The target was an archaeal cardiolipin synthetase, or possibly one domain of it, with this sequence: MGTVIADLINSAEDDLFLTAYILSNPEIIEHMHSALARGVRIRVIMASPERQNVEIMDKIRDLEKKYPHMKLVGITDLTMHAKVLVSDRKTALVSSANLTFSGMTKNYEMGLLVNSCEIAQQIENVLLKIWKSA

The starting binder was a nanobody of 120 residues: QVQLQESGGGLVQAGGSLRLSCAASGSSIRLYLMGWYRQAPGKQRELVAHSDNYGGTYYADSVKGRFTISRDNAKNTVYLQMNSLKPEDTAVYYCNAKSLDFDEPLPQYWGQGTQVTVSS

A model of the two together, with the target as the first chain:
């Protein structure tokens, strides 16, 4: 799962729209930094921000401060814990809320990787609705 | 919604200079992350520089110190000043505008490109 997320971030050319639960590994922050430096726009939805790793959160806020093409919103009353990433409005990764192991790269996770502009846009529309509720 | 037209490309000897212009119409560049990208034959398109709507600039390591991106909001135009040109700078250069209206879908727009050829 972590390799797929890193690959999607590293191949992005236009924009990334994601939920913060996908960002459980500090290495992903370095990939986001590289994408921002390439001019990729990033939107991050943070559901239940009080439950996030403080170190990761500080790094995300530092990126937002440095790059005007990144924005973070927090939603404290959202109970959805899905890991969602939409890349370039063409590819979407959606992981189930099924948590069986700790750690990102050393555990087994299941998700759907979909290469479809139509499906990616539908998922983006859901994320955008949540985004606007903040 | 924004249309972008590049100009200023051409043939130049190594060590020379060129200034590229990107004239925007249909919308103000103030609303966009403006960028210059390039694509050499057989290579992937790469970022050269971008300019945000708050005065921030970024440059690829390969051009840092030699290239300067700038904006003229009154003329709705973005520039790329290219100094100390090298043969490896030979590419088609593209202007890009990426919307910063985060409450909407985030479209981007490309110009048609202008050829820069640096002879050794």
């Amino acid at each position: 799962m972590g390799t797929v997320i890193a690959d999607l971030i590293n191949s992005a050319e236009d924009d990334l729209f994601l939920t913060a639960y996908i960002l459980s590994n500090p290495e992903i922050i370095e990939h986001m930094h590289s994408a921002l430096a390439r001019g990729v726009r990033i939107r991050v939805i943070m559901a239940s921000p009080e439950r996030q790793n403080v170190e990761i959160m500080d790094k995300i806020r530092d990126l937002e401060k440095k790059y005007p093409h990144m924005k973070l919103v927090g939603i404290t009353d959202l109970t959805m814990h899905a890991k969602v990433l939409v890349s370039d409005r063409k590819t979407a990764l959606v992981s189930s809320a099924n948590l069986t192991f700790s750690g990102m790269t050393k555990n087994y996770e299941m998700g759907l990787l979909v290469n479809s502009c139509e499906i990616a846009q539908q998922i983006e529309n859901v994320l955008l609705k949540i985004w606007k509720s903040a | 919604q924004v249309q972008l037209q590049e100009s200023g490309g051409g043939l130049v000897q190594a060590g020379g200079s060129l200034r590229l212009s990107c004239a925007a119409s249909g919308s103000s560049i103030r609303l966009y992350l403006m960028g210059w990208y390039r694509q050499a034959p057989g290579k992937q398109r790469e970022l050269v520089a971008h300019s945000d709507n708050y005065g921030g600039t970024y440059y690829a390591d390969s051009v840092k110190g030699r290239f300067t991106i700038s904006r003229d909001n009154a003329k709705n135009t973005v520039y790329l000043q290219m100094n100390s040109l090298k043969p490896e700078d030979t590419a088609v250069y593209y202007c890009n505008a990426k919307s910063l209206d985060f409450d909407e879908p985030l479209p981007q727009y490309w110009g048609q490109g202008t050829q820069v050829t640096v002879s050794s």

Residues are numbered sequentially along each chain, not by an antibody scheme. All structures and effects on binding were computed, so they are plausible estimates and not measurements.

The site centred on the target's stretch from Ala37 to Arg43, where a helix ran through a short loop into a strand. Around it lay the target's Pro68 to Lys71, the acidic Glu13 and Asp14, and a helix bearing Trp131 and Lys132. The binder's third variable loop, CDR3, lay along the strand and reached that helix. Its CDR1 and CDR2 loops met the target around Ala37, Gly39, Pro68 and His69, while its framework touched the target's Glu13 and Arg38.

The first candidate was Tyr58→Arg + Phe102→Leu + Pro105→Ile + Pro107→Trp. Tyr58, in CDR2, had rested on the target's Ala37. In CDR3, Phe102 had nestled among the target's Arg43, His69, Met70, Lys71 and Trp131, Pro105 had grazed its Arg89 and Leu128, and the Pro107 backbone had hydrogen-bonded to its Arg41. The combination was predicted to be highly unfavorable for binding. The binder could no longer be placed reliably, and no single mutation could be blamed from this result.

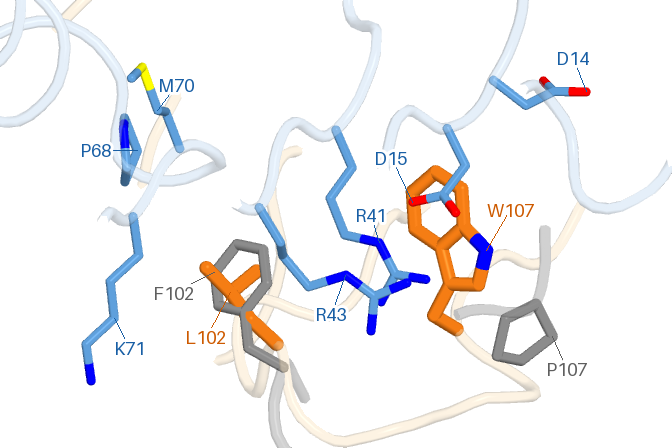
Phe102→Leu and Pro107→Trp, with old side chains in gray, new ones in orange, and target residues including Arg41, Arg43 and Lys71 in blue. Throughout, dashed lines are the polar contacts of just the one model drawn; the text counts only contacts that most of the models share.

Phe102→Leu was then made alone in the starting design. Besides its side-chain packing, Phe102 had made backbone hydrogen bonds to the target's Arg43 and Trp131. With leucine in its place, predicted affinity fell sharply, and no dependable binding arrangement emerged. Leucine is also hydrophobic, so this patch probably needed the size or flat face of the aromatic ring.

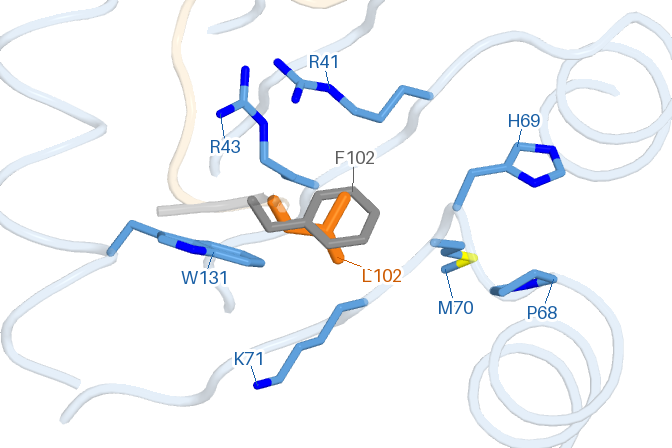
Phe102→Leu among the target's Arg43, His69, Met70, Lys71 and Trp131.

Leu33→Ser changed a CDR1 residue that had lain against the target's Gly39 and His69. The computed outcome for engagement of the target was a large loss. Serine only brushed His69. The binder's Lys98 traded packing on the target's Gly39 for a salt bridge to its Asp14, and the binder's His50 and Asp101 picked up contacts. These apparently could not replace leucine's nonpolar bulk.

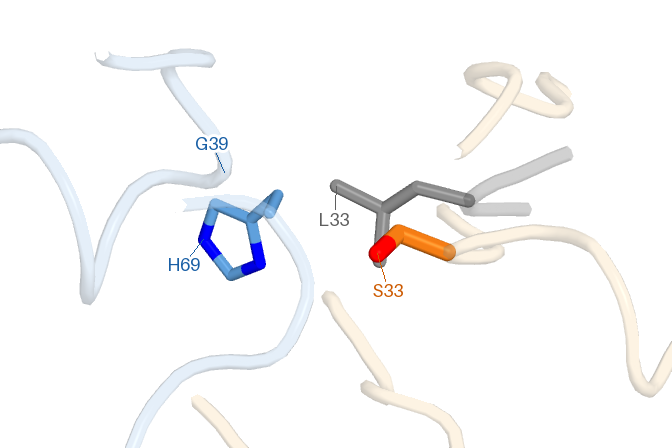
Leu33→Ser beside the target's Gly39 and His69.

Next came His50→Val + Asp52→Met + Leu106→Tyr + Gln108→Tyr. In CDR2, His50 had hydrogen-bonded to the target's Ala37 backbone and Asp52 had touched its Pro68. In CDR3, Leu106 had lain on the target's Arg41 and Arg43, and Gln108 had skimmed its Asp14 and Arg41. The modelled effect was to weaken binding. The binder shifted, with Tyr108 settling on the target's Asp14, Asp15 and Arg89, while Tyr106 left the strand and Phe102 lost its backbone bond to the target's Arg43. The looser hold on the strand may have outweighed the gains.

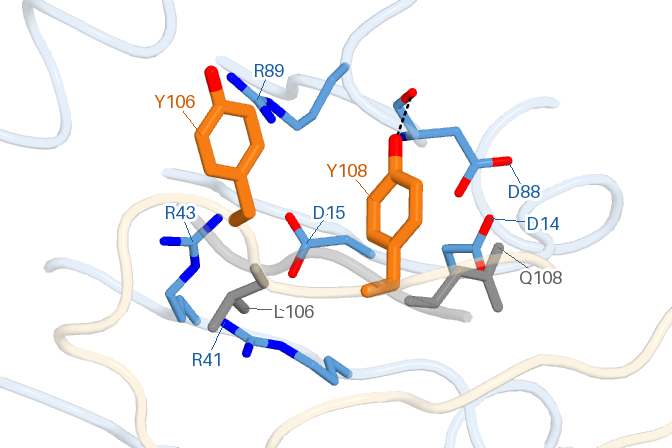
Gln108→Tyr and Leu106→Tyr near the target's Asp14, Asp15, Arg41, Arg43 and Arg89.

Tyr54→Phe + Tyr58→Phe + Phe102→Gly + Pro107→Arg altered the CDR2 tyrosines that had touched the target's Pro68 and Ala37, along with CDR3 residues bonded to its strand. Introduced into this binder, the set was a severe predicted setback. Its position on the target became uncertain. Losing the Phe102 ring was a likely contributor, given the earlier leucine result, although it was not isolated here.

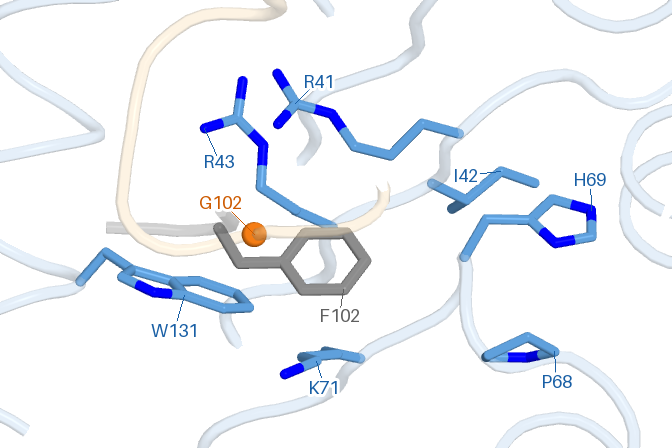
Phe102→Gly with the target's Arg43, His69, Lys71 and Trp131.

Leu33→Asp put an acid where leucine had met the target's Gly39 and His69. Due to this mutation, the modelled interaction was badly undermined, and no trustworthy complex was obtained. Aspartate is shorter than leucine and costly to remove from water, which probably made it a poor fit for a packing position.

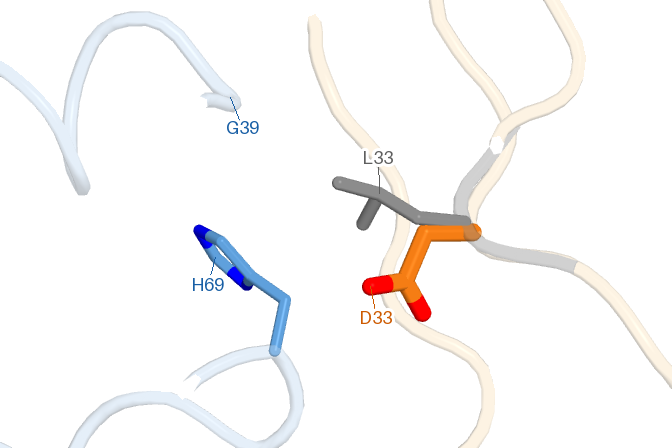
Leu33→Asp, overlaid on the earlier design's pose, with the target's Gly39 and His69.

Leu106→Asp replaced the CDR3 residue that had covered the target's Arg41 and Arg43 and bonded to Arg41 through its backbone. It was computed to be strongly unfavorable for binding, leaving no clear docking position. An acid might seem a natural partner for arginines, but their side chains also offer hydrocarbon stems, and leucine may have been packing on those.

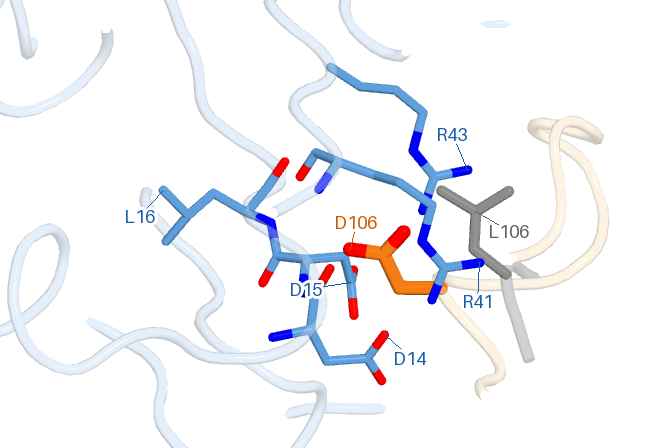
Leu106→Asp, overlaid on the earlier design's pose, near the target's Asp14, Asp15, Arg41 and Arg43.

His50→Val + Asp52→Phe + Tyr58→Ile + Lys98→Arg was again built on the starting design. The CDR2 residues had contacted the target's Ala37 and Pro68, and Lys98 in CDR3 had hydrogen-bonded to the backbone of its Glu13 and Gly39. When these mutations went in, predicted affinity fell. Arg98 kept the Gly39 bond but not the Glu13 bond, and Phe52 stayed on Pro68, while Val50 and Ile58 both left Ala37. Losing that helix end may have cost more than new hydrogen bonds from the binder's Gln44 and Trp110 returned.

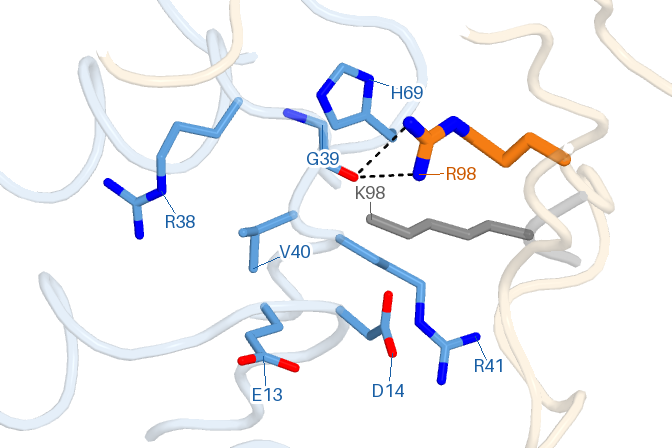
Lys98→Arg with the target's Glu13, Gly39, Arg41 and His69.

Asn53→Lys changed a CDR2 residue that had made no lasting contact with the target. The predicted outcome for engagement was an improvement, and this candidate became the best design so far. Lys53 had no stable partner either, although the binder's Pro105 now rested on the target's Arg89. Contacts at the mutated position did not explain the gain.

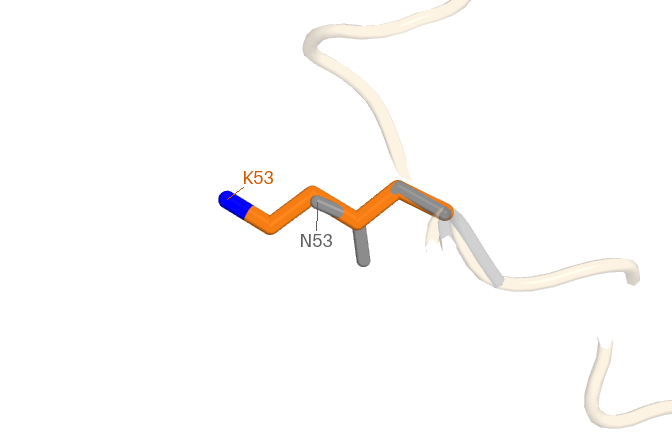
Asn53→Lys, with the old binder overlaid on the new pose and no target residue close enough to draw.

With Lys53 carried forward, Ser28→Val altered a CDR1 position outside the contact surface. Its expected effect was to leave binding about as it was. Valine likewise found no partner, which probably accounted for the indifference, and it was not kept.

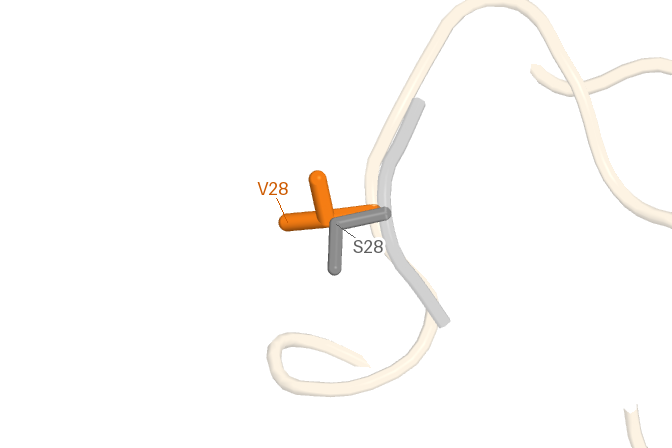
Ser28→Val, with no target residue near enough to show.

Leu33→Glu replaced a leucine that, in the best design so far, leaned on the target's Pro68. In this binder it was a major setback for predicted binding, and the complex could not be modelled with confidence. Glutamate's extra length did not avoid the loss seen with aspartate, suggesting that an acid was unsuitable here regardless of reach.

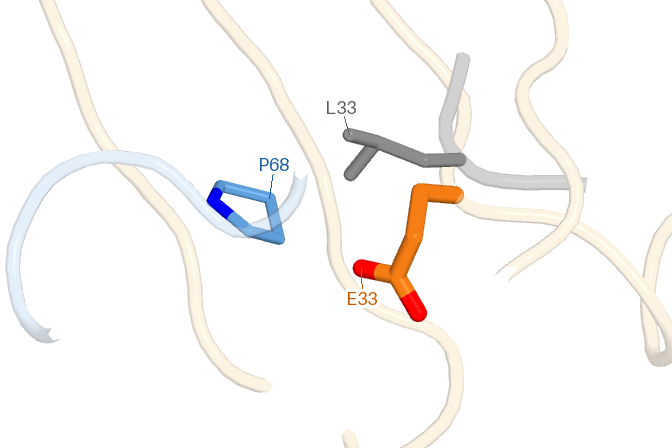
Leu33→Glu beside the target's Pro68.

Leu33→Ala trimmed the same side chain facing the target's Pro68 to a methyl group. As a result, the computed interaction was greatly undermined. Alanine scarcely reached Pro68. Together with the serine and acid results, this implied that the position needed bulk as well as nonpolar character.

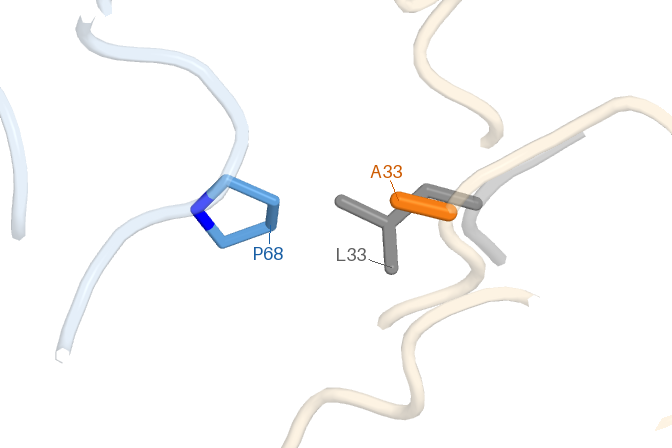
Leu33→Ala beside the target's Pro68.

Asp103→Pro changed a CDR3 residue that had hydrogen-bonded to the target's Trp131 and lain against its Lys132. The mutation was predicted to be unfavorable for binding. Proline packed against the target's Leu128, Trp131 and Lys132 and made a backbone bond to its Arg43, but the Trp131 hydrogen bond disappeared, as did the Arg43 bond from the binder's Phe102. The rigid ring may have disturbed the loop, offsetting the broader packing.

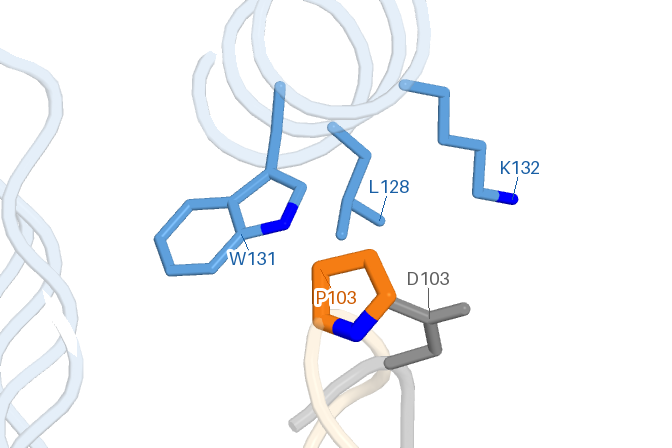
Asp103→Pro against the target's Leu128, Trp131 and Lys132.

Gly56→Asn + Tyr58→Gly + Lys98→Arg + Pro107→Asp spanned CDR2 and CDR3. In the best design so far, Gly56 had no regular partner and Tyr58 touched the target's Lys66. Lys98 bonded to the target's Gly39 backbone and lay on its His69, and Pro107 sat against its Asp14, Asp15 and Arg41. With these mutations in the binder, predicted affinity rose, and all four were carried forward alongside Lys53.

Arg98 kept the backbone bond, whereas Asn56, Gly58 and Asp107 made no persistent contacts. Elsewhere, the binder's Asp61 gained a salt bridge to the target's Lys66, Asp101 a backbone bond to the target's Arg41, and Leu106 packing on the target's Asp14. The binder's Gln108 lost bonds to the target backbone. Removing the tyrosine may have opened a path for the salt bridge, and removing the proline may have let CDR3 resettle, but the credit belonged to the set.

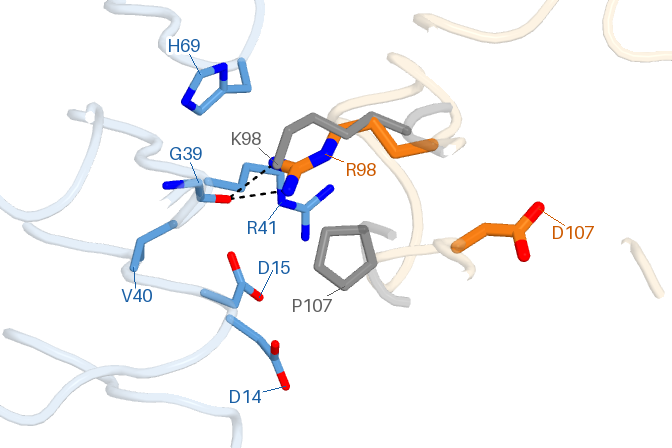
Lys98→Arg and Pro107→Asp near the target's Asp14, Asp15, Gly39, Arg41 and His69.

Arg98→Ser + Phe102→Asp + Pro105→Gln + Gln108→Tyr changed CDR3 residues that had contacted, respectively, the target's Gly39, its patch around Arg43 and Trp131, its Arg89 and its Asp14. Their modelled effect was to weaken binding drastically, with no credible placement remaining. Replacing the Phe102 ring with a small acid was a plausible cause, though the other mutations could have contributed.

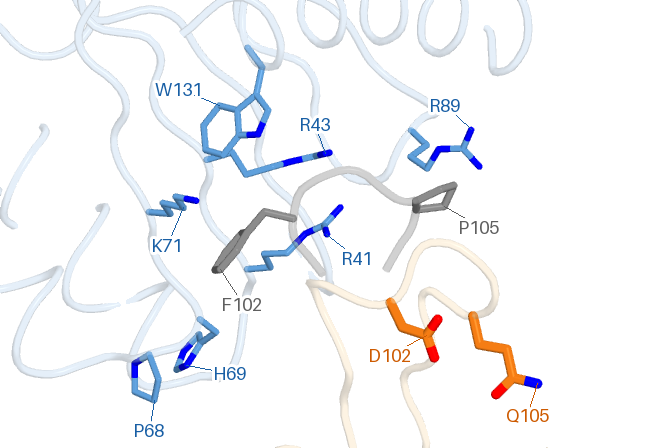
Phe102→Asp and Pro105→Gln, overlaid on the earlier design's pose, with the target's Arg43, His69, Arg89 and Trp131.

Arg98→Tyr + Asp101→Asn + Glu104→Asn + Leu106→Tyr also lay within CDR3. Arg98 had bonded to the target's Gly39, the Asp101 and Glu104 backbones to its Arg41, and Leu106 had touched its Asp14 and Arg41. Introduced together, they were a large computed setback for binding. Both asparagines kept the backbone bonds and both tyrosines found packing partners, but the Gly39 bond was lost, along with the bond from the binder's Gln108 to the target's Asp14. Those losses, or the removal of negative charge near a basic strand, may have been responsible.

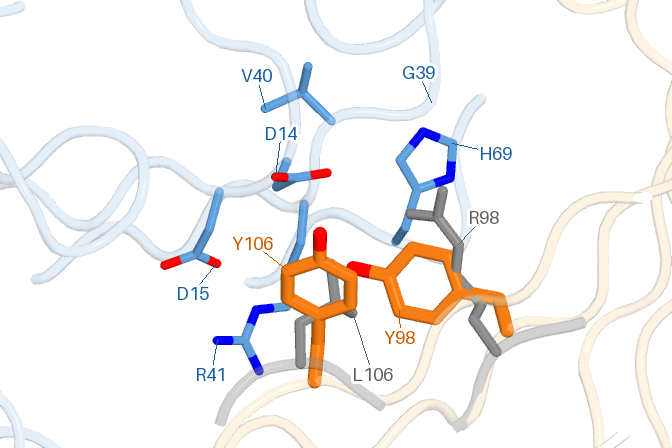
Arg98→Tyr and Leu106→Tyr with the target's Asp14, Asp15, Gly39, Arg41 and His69.

Ser28→Val + Ile29→Phe + Leu31→Asp + Tyr54→Asp changed CDR1 and CDR2 residues with no sustained target contact in the best design so far. The predicted interaction was essentially undisturbed, and the set was not adopted. The binder's Arg98 and Leu106 added packing on the target's His69 and Asp15, respectively. The new residues themselves stayed unengaged, probably explaining why such different chemistry was tolerated.

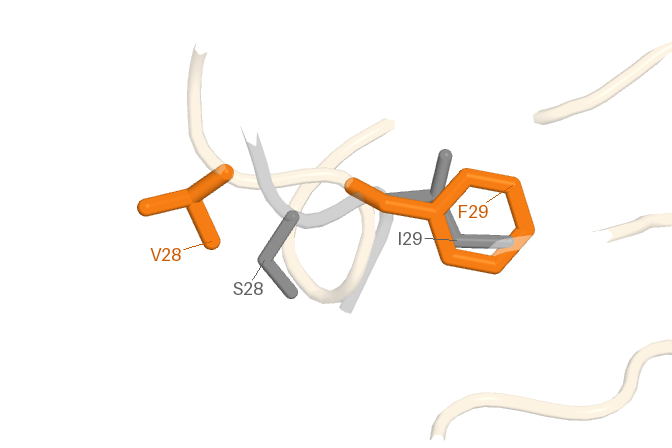
Ser28→Val and Ile29→Phe, with no target residue within drawing range.

Lys53→Asn + Arg98→Lys + Phe102→Leu + Asp107→Pro combined three reversions with leucine at position 102. Lys53 and Asp107 had lacked steady partners, Arg98 had bonded to the target's Gly39, and Phe102 had filled the patch around its Arg43 and Trp131. The expected outcome for engagement was a large loss. Leu102 still lay against the target's Arg43 and His69 to Lys71, but no longer packed on its Trp131 or Arg41. The binder's Asp61 also lost its salt bridge, although its Glu104 gained one to the target's Lys132. The result fitted a need for the ring, but the reversions could have shared the blame.

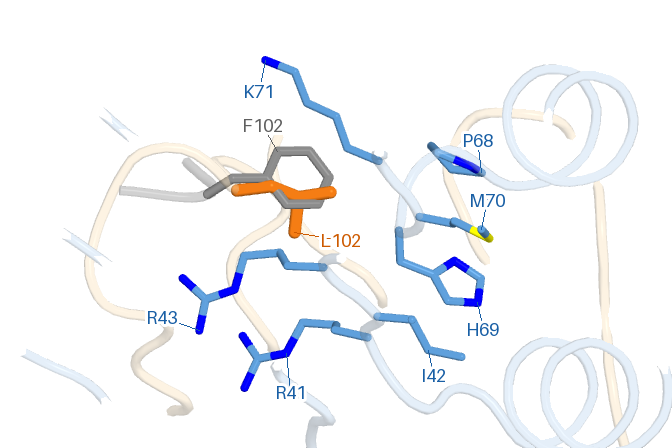
Phe102→Leu among the target's Arg41, Arg43, His69, Met70 and Lys71.

The best design overall carried Asn53→Lys + Gly56→Asn + Tyr58→Gly + Lys98→Arg + Pro107→Asp. It was predicted to bind far better than the starting design, with a confidently modelled interface.

Its sequence was: QVQLQESGGGLVQAGGSLRLSCAASGSSIRLYLMGWYRQAPGKQRELVAHSDKYGNTGYADSVKGRFTISRDNAKNTVYLQMNSLKPEDTAVYYCNARSLDFDEPLDQYWGQGTQVTVSS

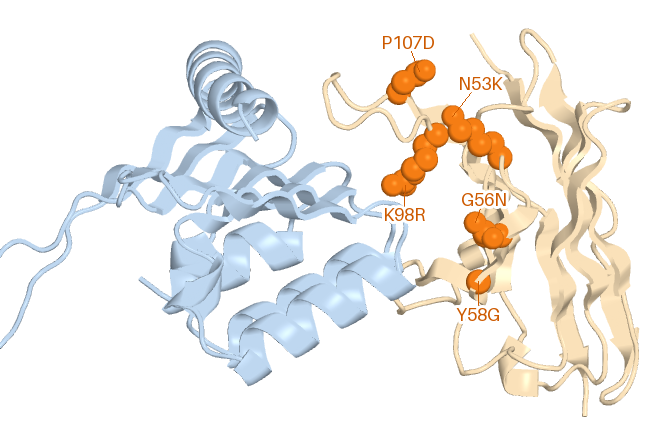
The whole final complex, with the target in pale blue, the binder in pale orange, and side chains that differ from the start as orange spheres.

Against this target, the predictions favored a CDR3 whose backbone, at Asp101, Phe102 and Glu104, hydrogen-bonded to the target's Arg41 and Arg43. The clearest side-chain preferences in the binder were an aromatic Phe102 among the target's Arg43, His69 to Lys71 and Trp131, a bulky nonpolar Leu33 by its Pro68, and a nonpolar Leu106 over its Arg41. Hydrogen-bonding Asp103 was preferred to proline beside the target's Trp131, and the leading designs all had a long basic residue at 98 reaching the target's Gly39 backbone.

The predictions also favored Lys53 and, as a group, Asn56, Gly58, Arg98 and Asp107, which came with a salt bridge from the binder's Asp61 to the target's Lys66. Binder positions 28, 29, 31 and 54 tolerated the substitutions tried on the improved designs. The predictions argued against removing the ring at 102, placing small or acidic residues at 33, or putting aspartate at 106, however inviting the target's nearby arginines looked.